Designing a minibinder for a scallop fatty acid-binding protein

A binder at this site had to cover an exposed, largely nonpolar helix and the loops beside it, while accommodating the lysines and asparagines scattered among the oily side chains. Burying nonpolar surface is generally favorable, whereas taking a polar group out of water carries a cost. The target was fatty acid-binding protein-like 6 from Pectinidae, the scallops. All structures here were modelled, and the effects on binding are estimates that have not been tested by experiment.

Target sequence: MASGSDVPADLEAIRNRFAGEWKLMNSEGLDEYLKFIGLNFLFRKVAGNASCTVIISVEENKVRLITKGPKTQDHAFNLNTEVDDSDPVGNEMTAVVTFEDGKLVTNSKPRNKSNAKVTKVTREVIAGVKGKPDEMIMTVEAGTLVMKRFFVKQN

Starting binder sequence: SEEVEEIKEELKQFMPDFFGENYTEEDLRLALRVFRKYKKNPNARELIKVVEELLERRRRRRRRQ

Co-folded model of the target and the binder:
């Protein structure tokens, strides 16, 4: 697969691999990551115990990401295009969503002068075999921290 | 207190649906369980009161529908 911008092909691949409903099964490094970005201790404990569902779709040539958890987010992205966004604690960010080597990648940087961190989120789908559901691994990289969240596809 | 008001403002930013009535009762009960676990913390005690009021408001709306 060649890197580059064949957006219609990328959108079709995203629709085929990522579209659907994904339920969080576990996380690695979540509390450390949330502390790193400055979330209040009590709210870190709520987030660490919360369910999370992500709904991914391709609509009107955009990738739509709906995250249902303590804070519900519904964002639609044109691939390869800067968009205004926010990190989990509300810092203003500029984000670009790309499709690279079969993975859905979001690169974010602070939009203003803040202590917000340059962040890379990579989503990769591992197809299920022999009756097992597809899995999605969300990897968040910020500074030296790596946090992962593991999802399974729902019906 | 001023610290409690700061925590309330953080709650609005972190869990905005609390105040917009879109947050599920299950989410409120999760928050309540967590805050009660840390009730020696004065900020947690204030957040417990906030969540309990939100739960009571939801019960009143269901009974009137």

The starting binder had three helices and 65 residues. Its first helix lay against the target's Leu39, Phe43 and Pro70, while its second helix and the following loop covered the target helix from Phe41 to Ala50. Every change below refers to the binder, and each variant was compared with the parent, the best design up to that point.

A31L improved predicted binding. In the binder's second helix, Ala31 had only grazed the target's Val46, whereas leucine rested against it, and the binder's Phe14 now reached that valine too. The longer nonpolar side chain probably filled a gap, and this variant became the parent.

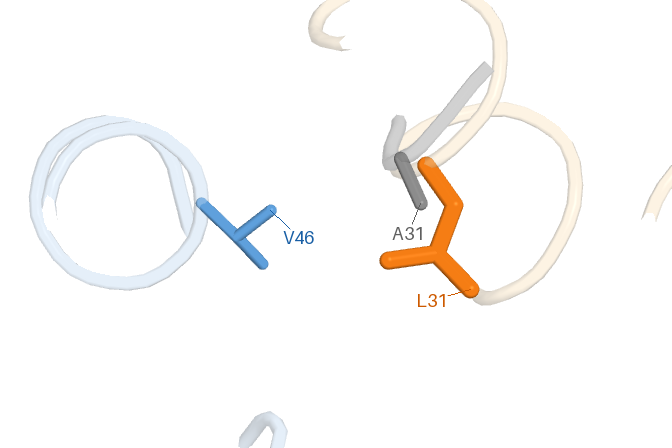
A31L beside the target's Val46, with the old side chain in gray, the new one in orange and target residues in blue. Only one of the repeated predictions is pictured each time, with dashes for its possible hydrogen bonds; only those that persist from model to model count as bonds in the text.

F14Y+L31V+Y38R came out far behind in the prediction, with no reliable bound arrangement. In the parent, the binder's Phe14 had touched the target's Leu39, Phe43, Val46 and Pro70, and its Leu31 had met Val46. The binder's loop residue Tyr38 had covered the target's Phe41, Leu42 and Lys45. An added hydroxyl, a shorter side chain or a new charge could each have disturbed this packing.

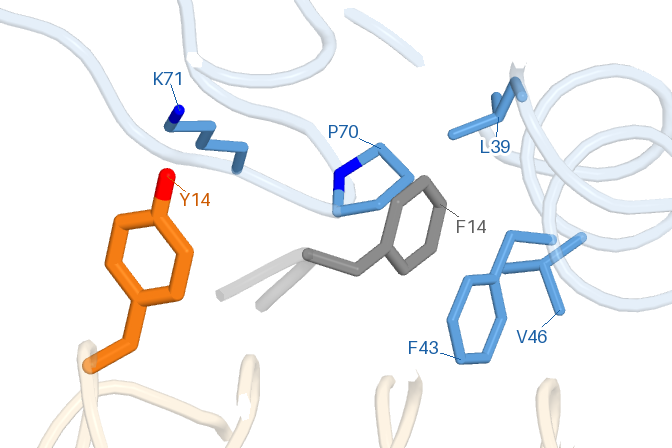
F14Y laid onto the parent's pose, near the target's Leu39, Phe43, Val46 and Pro70.

With L30F+N41A+L47Y, predicted affinity was much higher. The binder's Phe30 kept the leucine's contacts with the target's Asn49 and Ala50 and added Val46. Its Ala41 settled against the target's Phe41, which asparagine had only brushed. In the third helix, Tyr47 covered the target's Leu42 and Phe43, both scarcely reached before, although the binder's Ala44 lost its hold on Leu42. Broader nonpolar coverage was a plausible cause, with no single change isolated, and all three were carried forward.

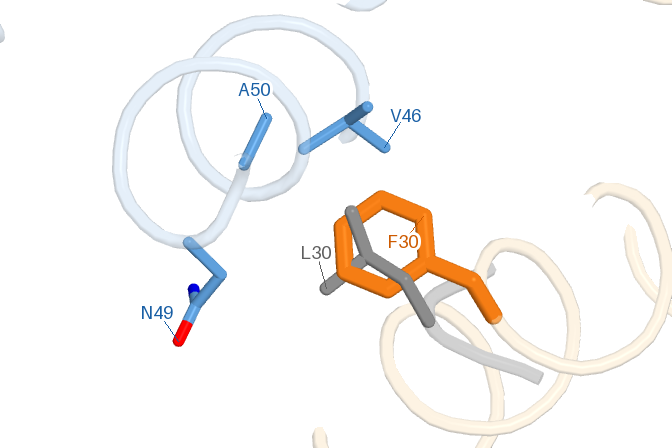
L30F with the target's Val46, Asn49 and Ala50.

F14L reduced predicted binding. Leucine in the first helix still met the target's Leu39 and Phe43 but no longer Val46, while the binder's Met15 picked up Phe43. The smaller side chain apparently could not span the same patch as the ring.

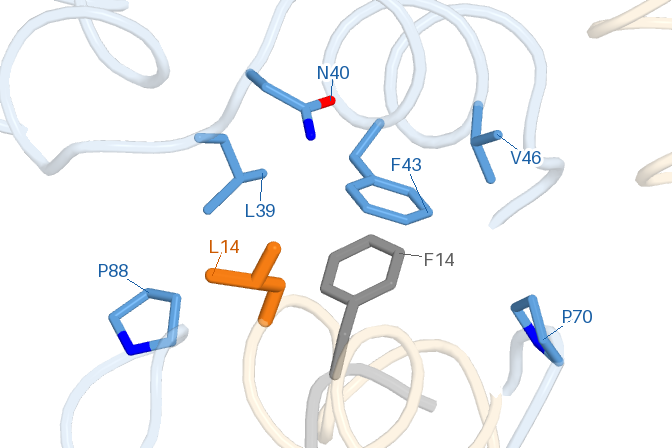
F14L among the target's Leu39, Phe43 and Val46.

The modelled interface deteriorated sharply with F14M+L31A+P42R, and no dependable pose emerged. This variant removed the binder's Phe14 ring and undid the Leu31 gain, both beside the target's Val46. It also replaced a loop proline that had hardly touched the target's Leu42, so the loop's shape may have contributed.

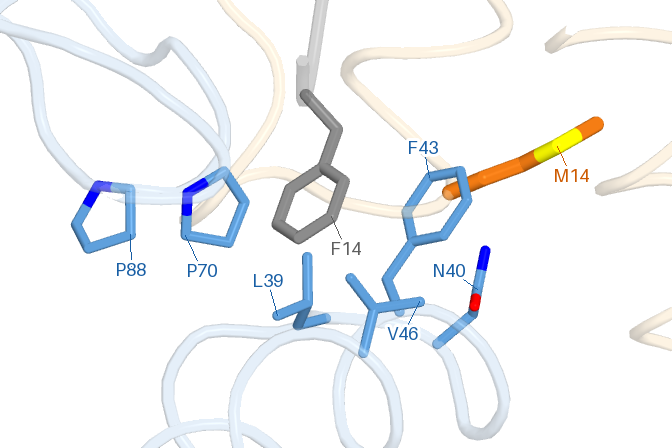
F14M overlaid on the parent's pose, by the target's Leu39, Phe43 and Val46.

Predicted affinity was much lower for V34A. The binder's Val34, in the second helix, had sat against the target's Lys45 and Val46. Alanine kept only Val46, and the binder's Phe30 lost the target's Asn49. Lysine's long hydrocarbon stem offers a packing surface, which a lone methyl group was probably too short to use.

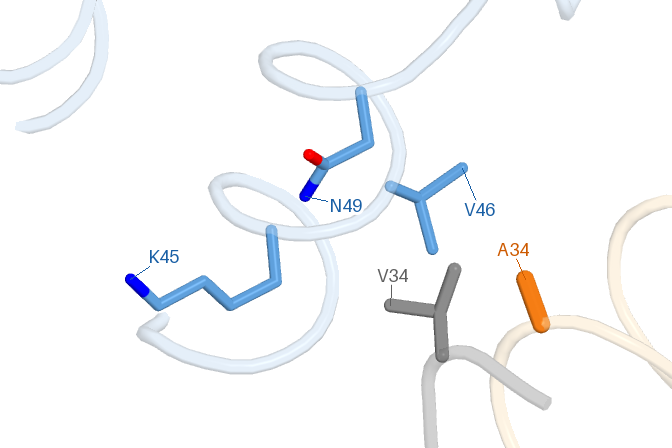
V34A facing the target's Lys45, Val46 and Asn49.

V34Y also came out well behind in the prediction. The binder adopted a different pose, with tyrosine against the target's Val46 and Pro70 and away from Lys45. Together with the alanine result, this suggested a snug space suited to a side chain of about valine's size.

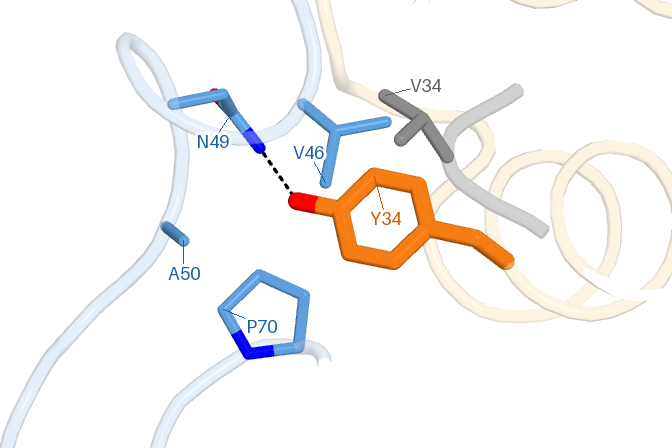
V34Y near the target's Val46 and Pro70, with the parent laid onto the new pose.

For F14W+F30L+Y38Q, predicted binding was greatly reduced, and the model could not place the binder with confidence. The variant enlarged the binder ring that had met the target's Leu39, Phe43 and Val46, and removed those covering Val46, Asn49 and Ala50 on one side and Phe41 and Lys45 on the other. Their separate effects could not be untangled.

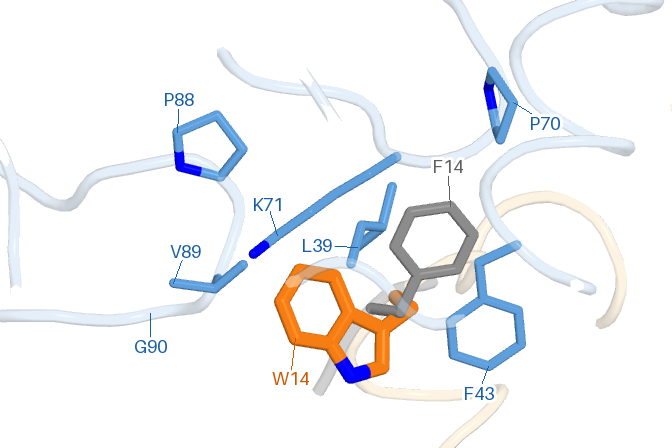
F14W in the vicinity of the target's Leu39, Phe43 and Pro70.

F18L left predicted binding essentially unchanged, and the parent was retained. The binder's Phe18, in the first helix, had leaned on the target's Pro70, while leucine found no stable partner. That contact seemed to contribute little in this parent.

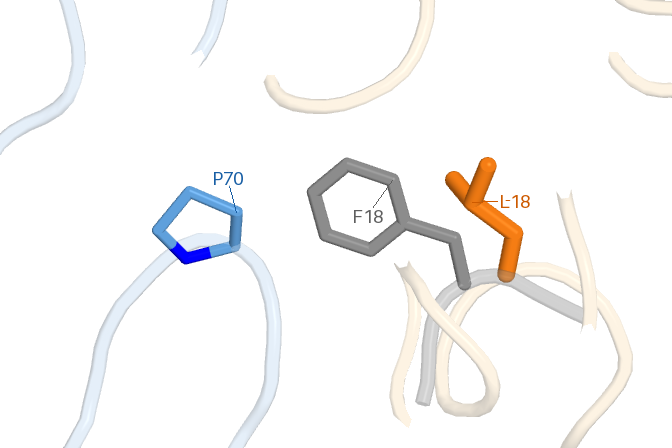
F18L next to the target's Pro70.

F14E lowered predicted affinity drastically and left no credible pose. It put a carboxylate where the binder's ring had met the target's Leu39, Phe43 and Val46. These side chains offer nothing to replace a charged group's surrounding water, which probably explains why glutamate fared worse than leucine.

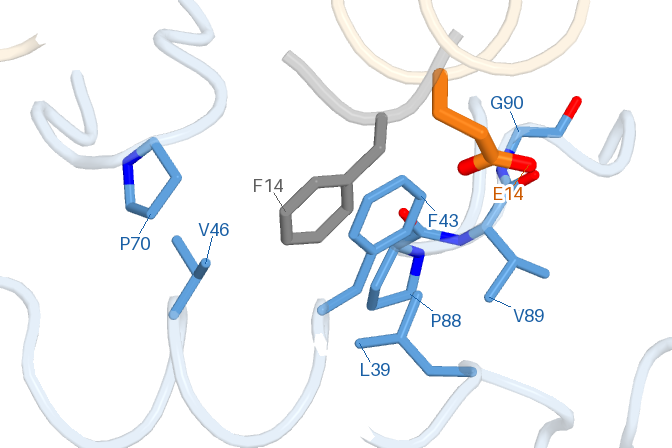
F14E superimposed on the parent's pose, near the target's Leu39, Phe43 and Val46.

With L31Q, the modelled interface deteriorated. Glutamine still touched the target's Val46, but the binder's Phe14 lost that residue and its Phe30 lost Ala50. New contacts from the binder's Glu10, Phe14 and Met15, to the target's Asn40, Val89 and Phe43 respectively, did not compensate. A polar amide was probably a poor neighbour for valine.

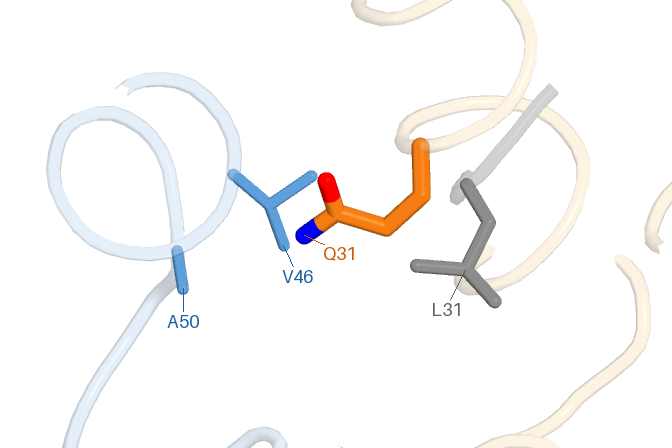
L31Q with the target's Val46 and Ala50.

F14M+M15Y+Y47M fell far behind in the prediction and gave no trustworthy pose. Flexible methionines replaced the binder's Phe14 and Tyr47, both of which had lain against the target's Phe43, and a bulky ring replaced Met15 beside the target's Pro70. Losing aromatic cover on Phe43 was one possible cause among several.

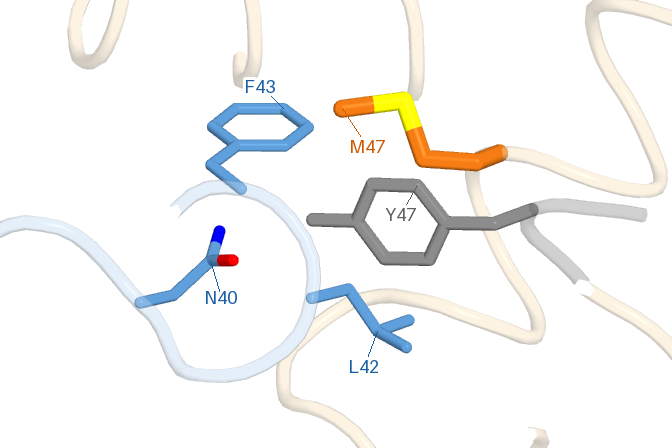
Y47M placed on the parent's pose, beside the target's Asn40, Leu42 and Phe43.

Predicted affinity stayed about the same with L31Y, which was not carried forward. Tyrosine reached beyond the target's Val46 to Phe43 and Pro70, and the binder shifted. Its Met15 gained the target's Phe43 and Val89 and its Pro16 gained Gly90, but its Phe14 lost Phe43 and Val46. The ring seemed to trade one set of contacts for another.

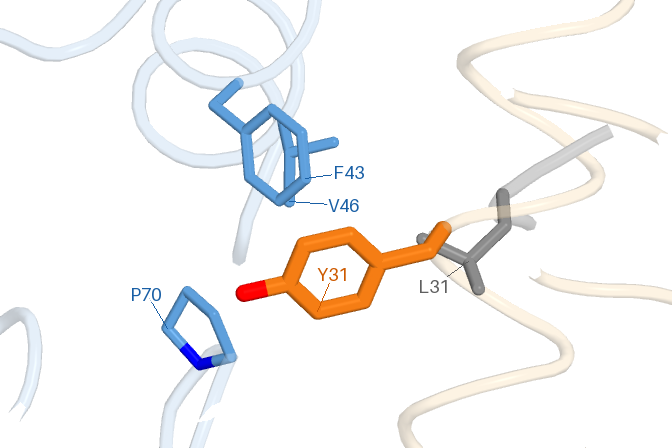
L31Y among the target's Phe43, Val46 and Pro70.

E10W came out behind in the prediction. In the first helix, tryptophan kept the glutamate's contact with the target's Phe43 and added Gly38 and Leu39. The contacts did not explain the loss, a reminder that touching more residues need not help.

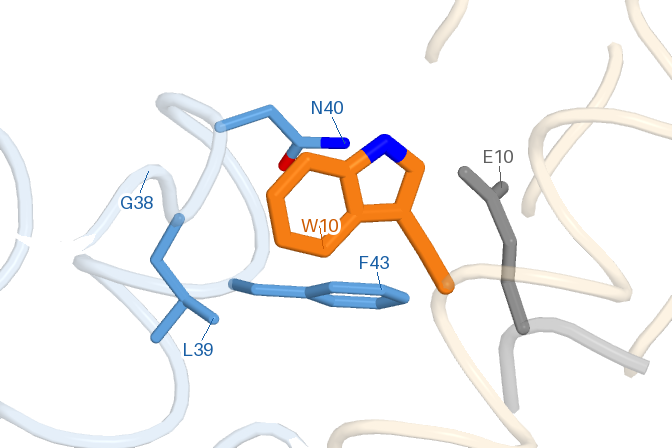
E10W alongside the target's Gly38, Leu39, Asn40 and Phe43.

Y47P caused a steep drop in predicted binding. Proline kept the target's Leu42 but lost Phe43, and new contacts from the binder's Glu10 to the target's Asn40 and from Met15 to Val46 did not offset this. Besides removing an aromatic surface, proline lacks a backbone NH and may have distorted the third helix.

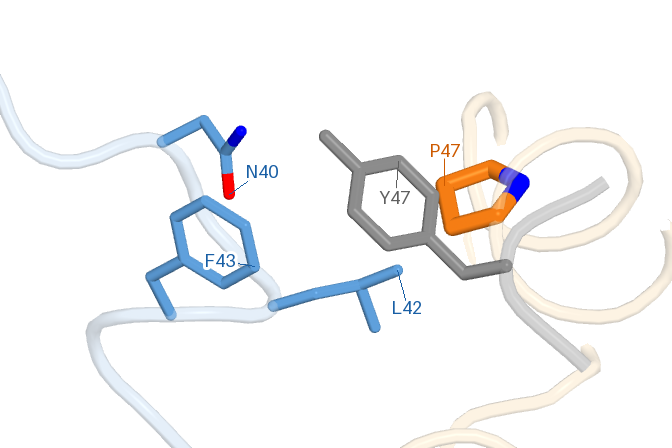
Y47P by the target's Asn40, Leu42 and Phe43.

The modelled interface deteriorated badly with D17L+F30V+Y47R. The binder's Leu17 met the target's Val89, where aspartate had skimmed Lys71 and Thr72, and its Glu10 formed a hydrogen bond to Asn40. However, the binder's Val30 made no lasting contact, its Arg47 kept Leu42 but lost Phe43, and its Phe35 came off Val46. Uncovering the target helix probably outweighed the gains.

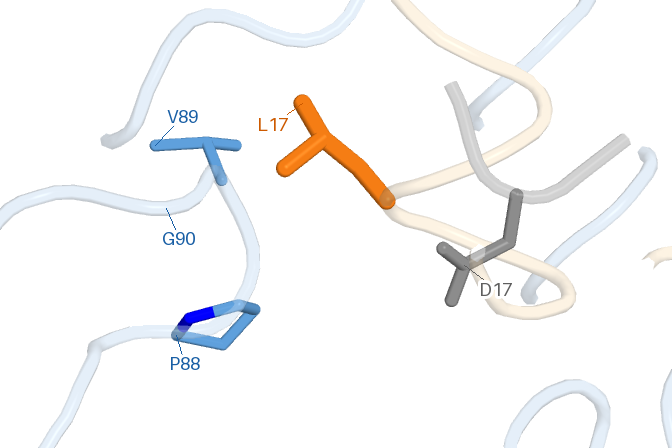
D17L near the target's Pro88, Val89 and Gly90, with the parent laid onto the new pose.

L31A+Y38R+A44G made predicted affinity far lower, and the binder's placement became uncertain. Alanine shortened the side chain facing the target's Val46, and arginine brought positive charge to where tyrosine had lain on Phe41 and Lys45. Glycine replaced an alanine with little hold on the target's Leu42, but could have loosened the binder's third helix. Any of these may have mattered.

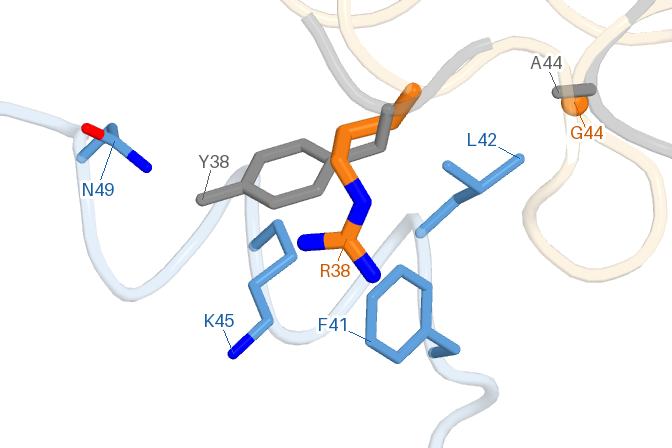
Y38R and A44G laid onto the parent's pose, near the target's Phe41, Leu42, Lys45 and Asn49.

Q13L came out ahead in the prediction and became the parent. The binder's Gln13 had been in marginal contact with the target's Lys71, and leucine had no consistent target partner, although the binder's Phe18 gained Ala50. Direct contacts did not account for the improvement, so leucine may have acted by steadying or repositioning the first helix.

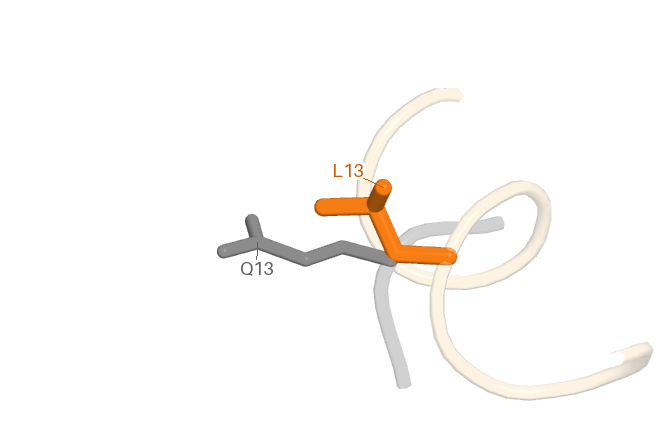
Q13L, with the parent laid onto the new pose and no target residue close enough to draw.

F18L+F35L+K37R strongly reduced predicted binding. The binder's Phe18 had by now spread over the target's Val46, Ala47, Ala50 and Pro70, and leucine held none of them. Its Leu35 kept the target's Leu42 but lost Phe43 and Val46, and its Phe30 also lost Val46. The binder's Arg37 formed a hydrogen bond to the target's Asn49, which lysine had hardly reached, but this and other scattered gains apparently could not replace the rings. F18L had been neutral in an earlier parent, so its share here remained uncertain.

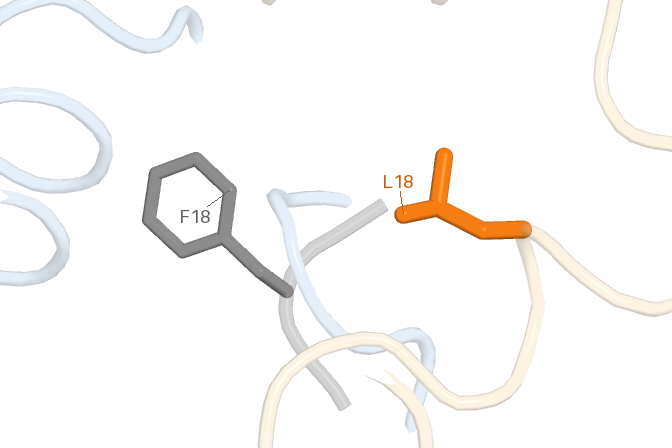
F18L, with the parent laid onto the new pose and no target residue near enough to show.

The best design overall carried Q13L+L30F+A31L+N41A+L47Y. Its predicted binding was much better than that of the starting design, and its interface was modelled with confidence.

Final binder sequence: SEEVEEIKEELKLFMPDFFGENYTEEDLRFLLRVFRKYKKAPNAREYIKVVEELLERRRRRRRRQ

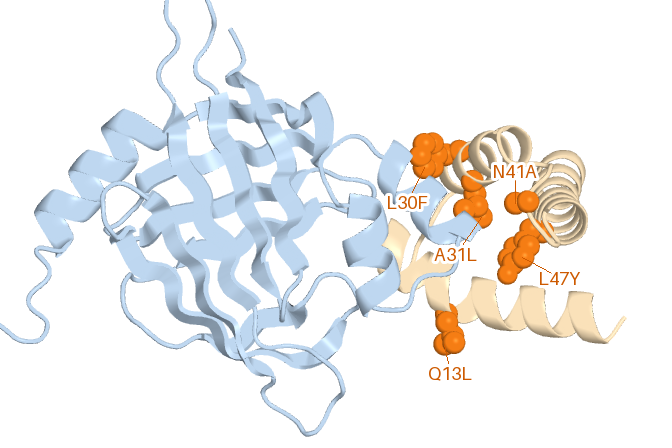
The final complex, with the target in pale blue, the binder in pale orange and the side chains that differ from the start as orange spheres.

The predictions favored close, nonpolar coverage of the target's Phe43 and Val46, extending to Phe41, Leu42, Ala50 and Pro70. On the binder, single changes supported phenylalanine at 14, a compact valine at 34 and leucine at 31, where tyrosine did about as well. Tyrosine at 47 covered the target's Leu42 and Phe43 and formed a hydrogen bond to Asn40 in the final model. Aromatic rings at binder positions 30, 35 and 38 and alanine at 41 were also favored, though only on the evidence of combined changes, and leucine at 13 seemed to help indirectly.

The predictions disfavored a charged or smaller side chain at binder position 14, a polar amide or alanine at 31, a much smaller or larger residue at 34, tryptophan at 10 and proline at 47. Added contacts at the edges were no substitute for a close fit over the target's Phe43 and Val46.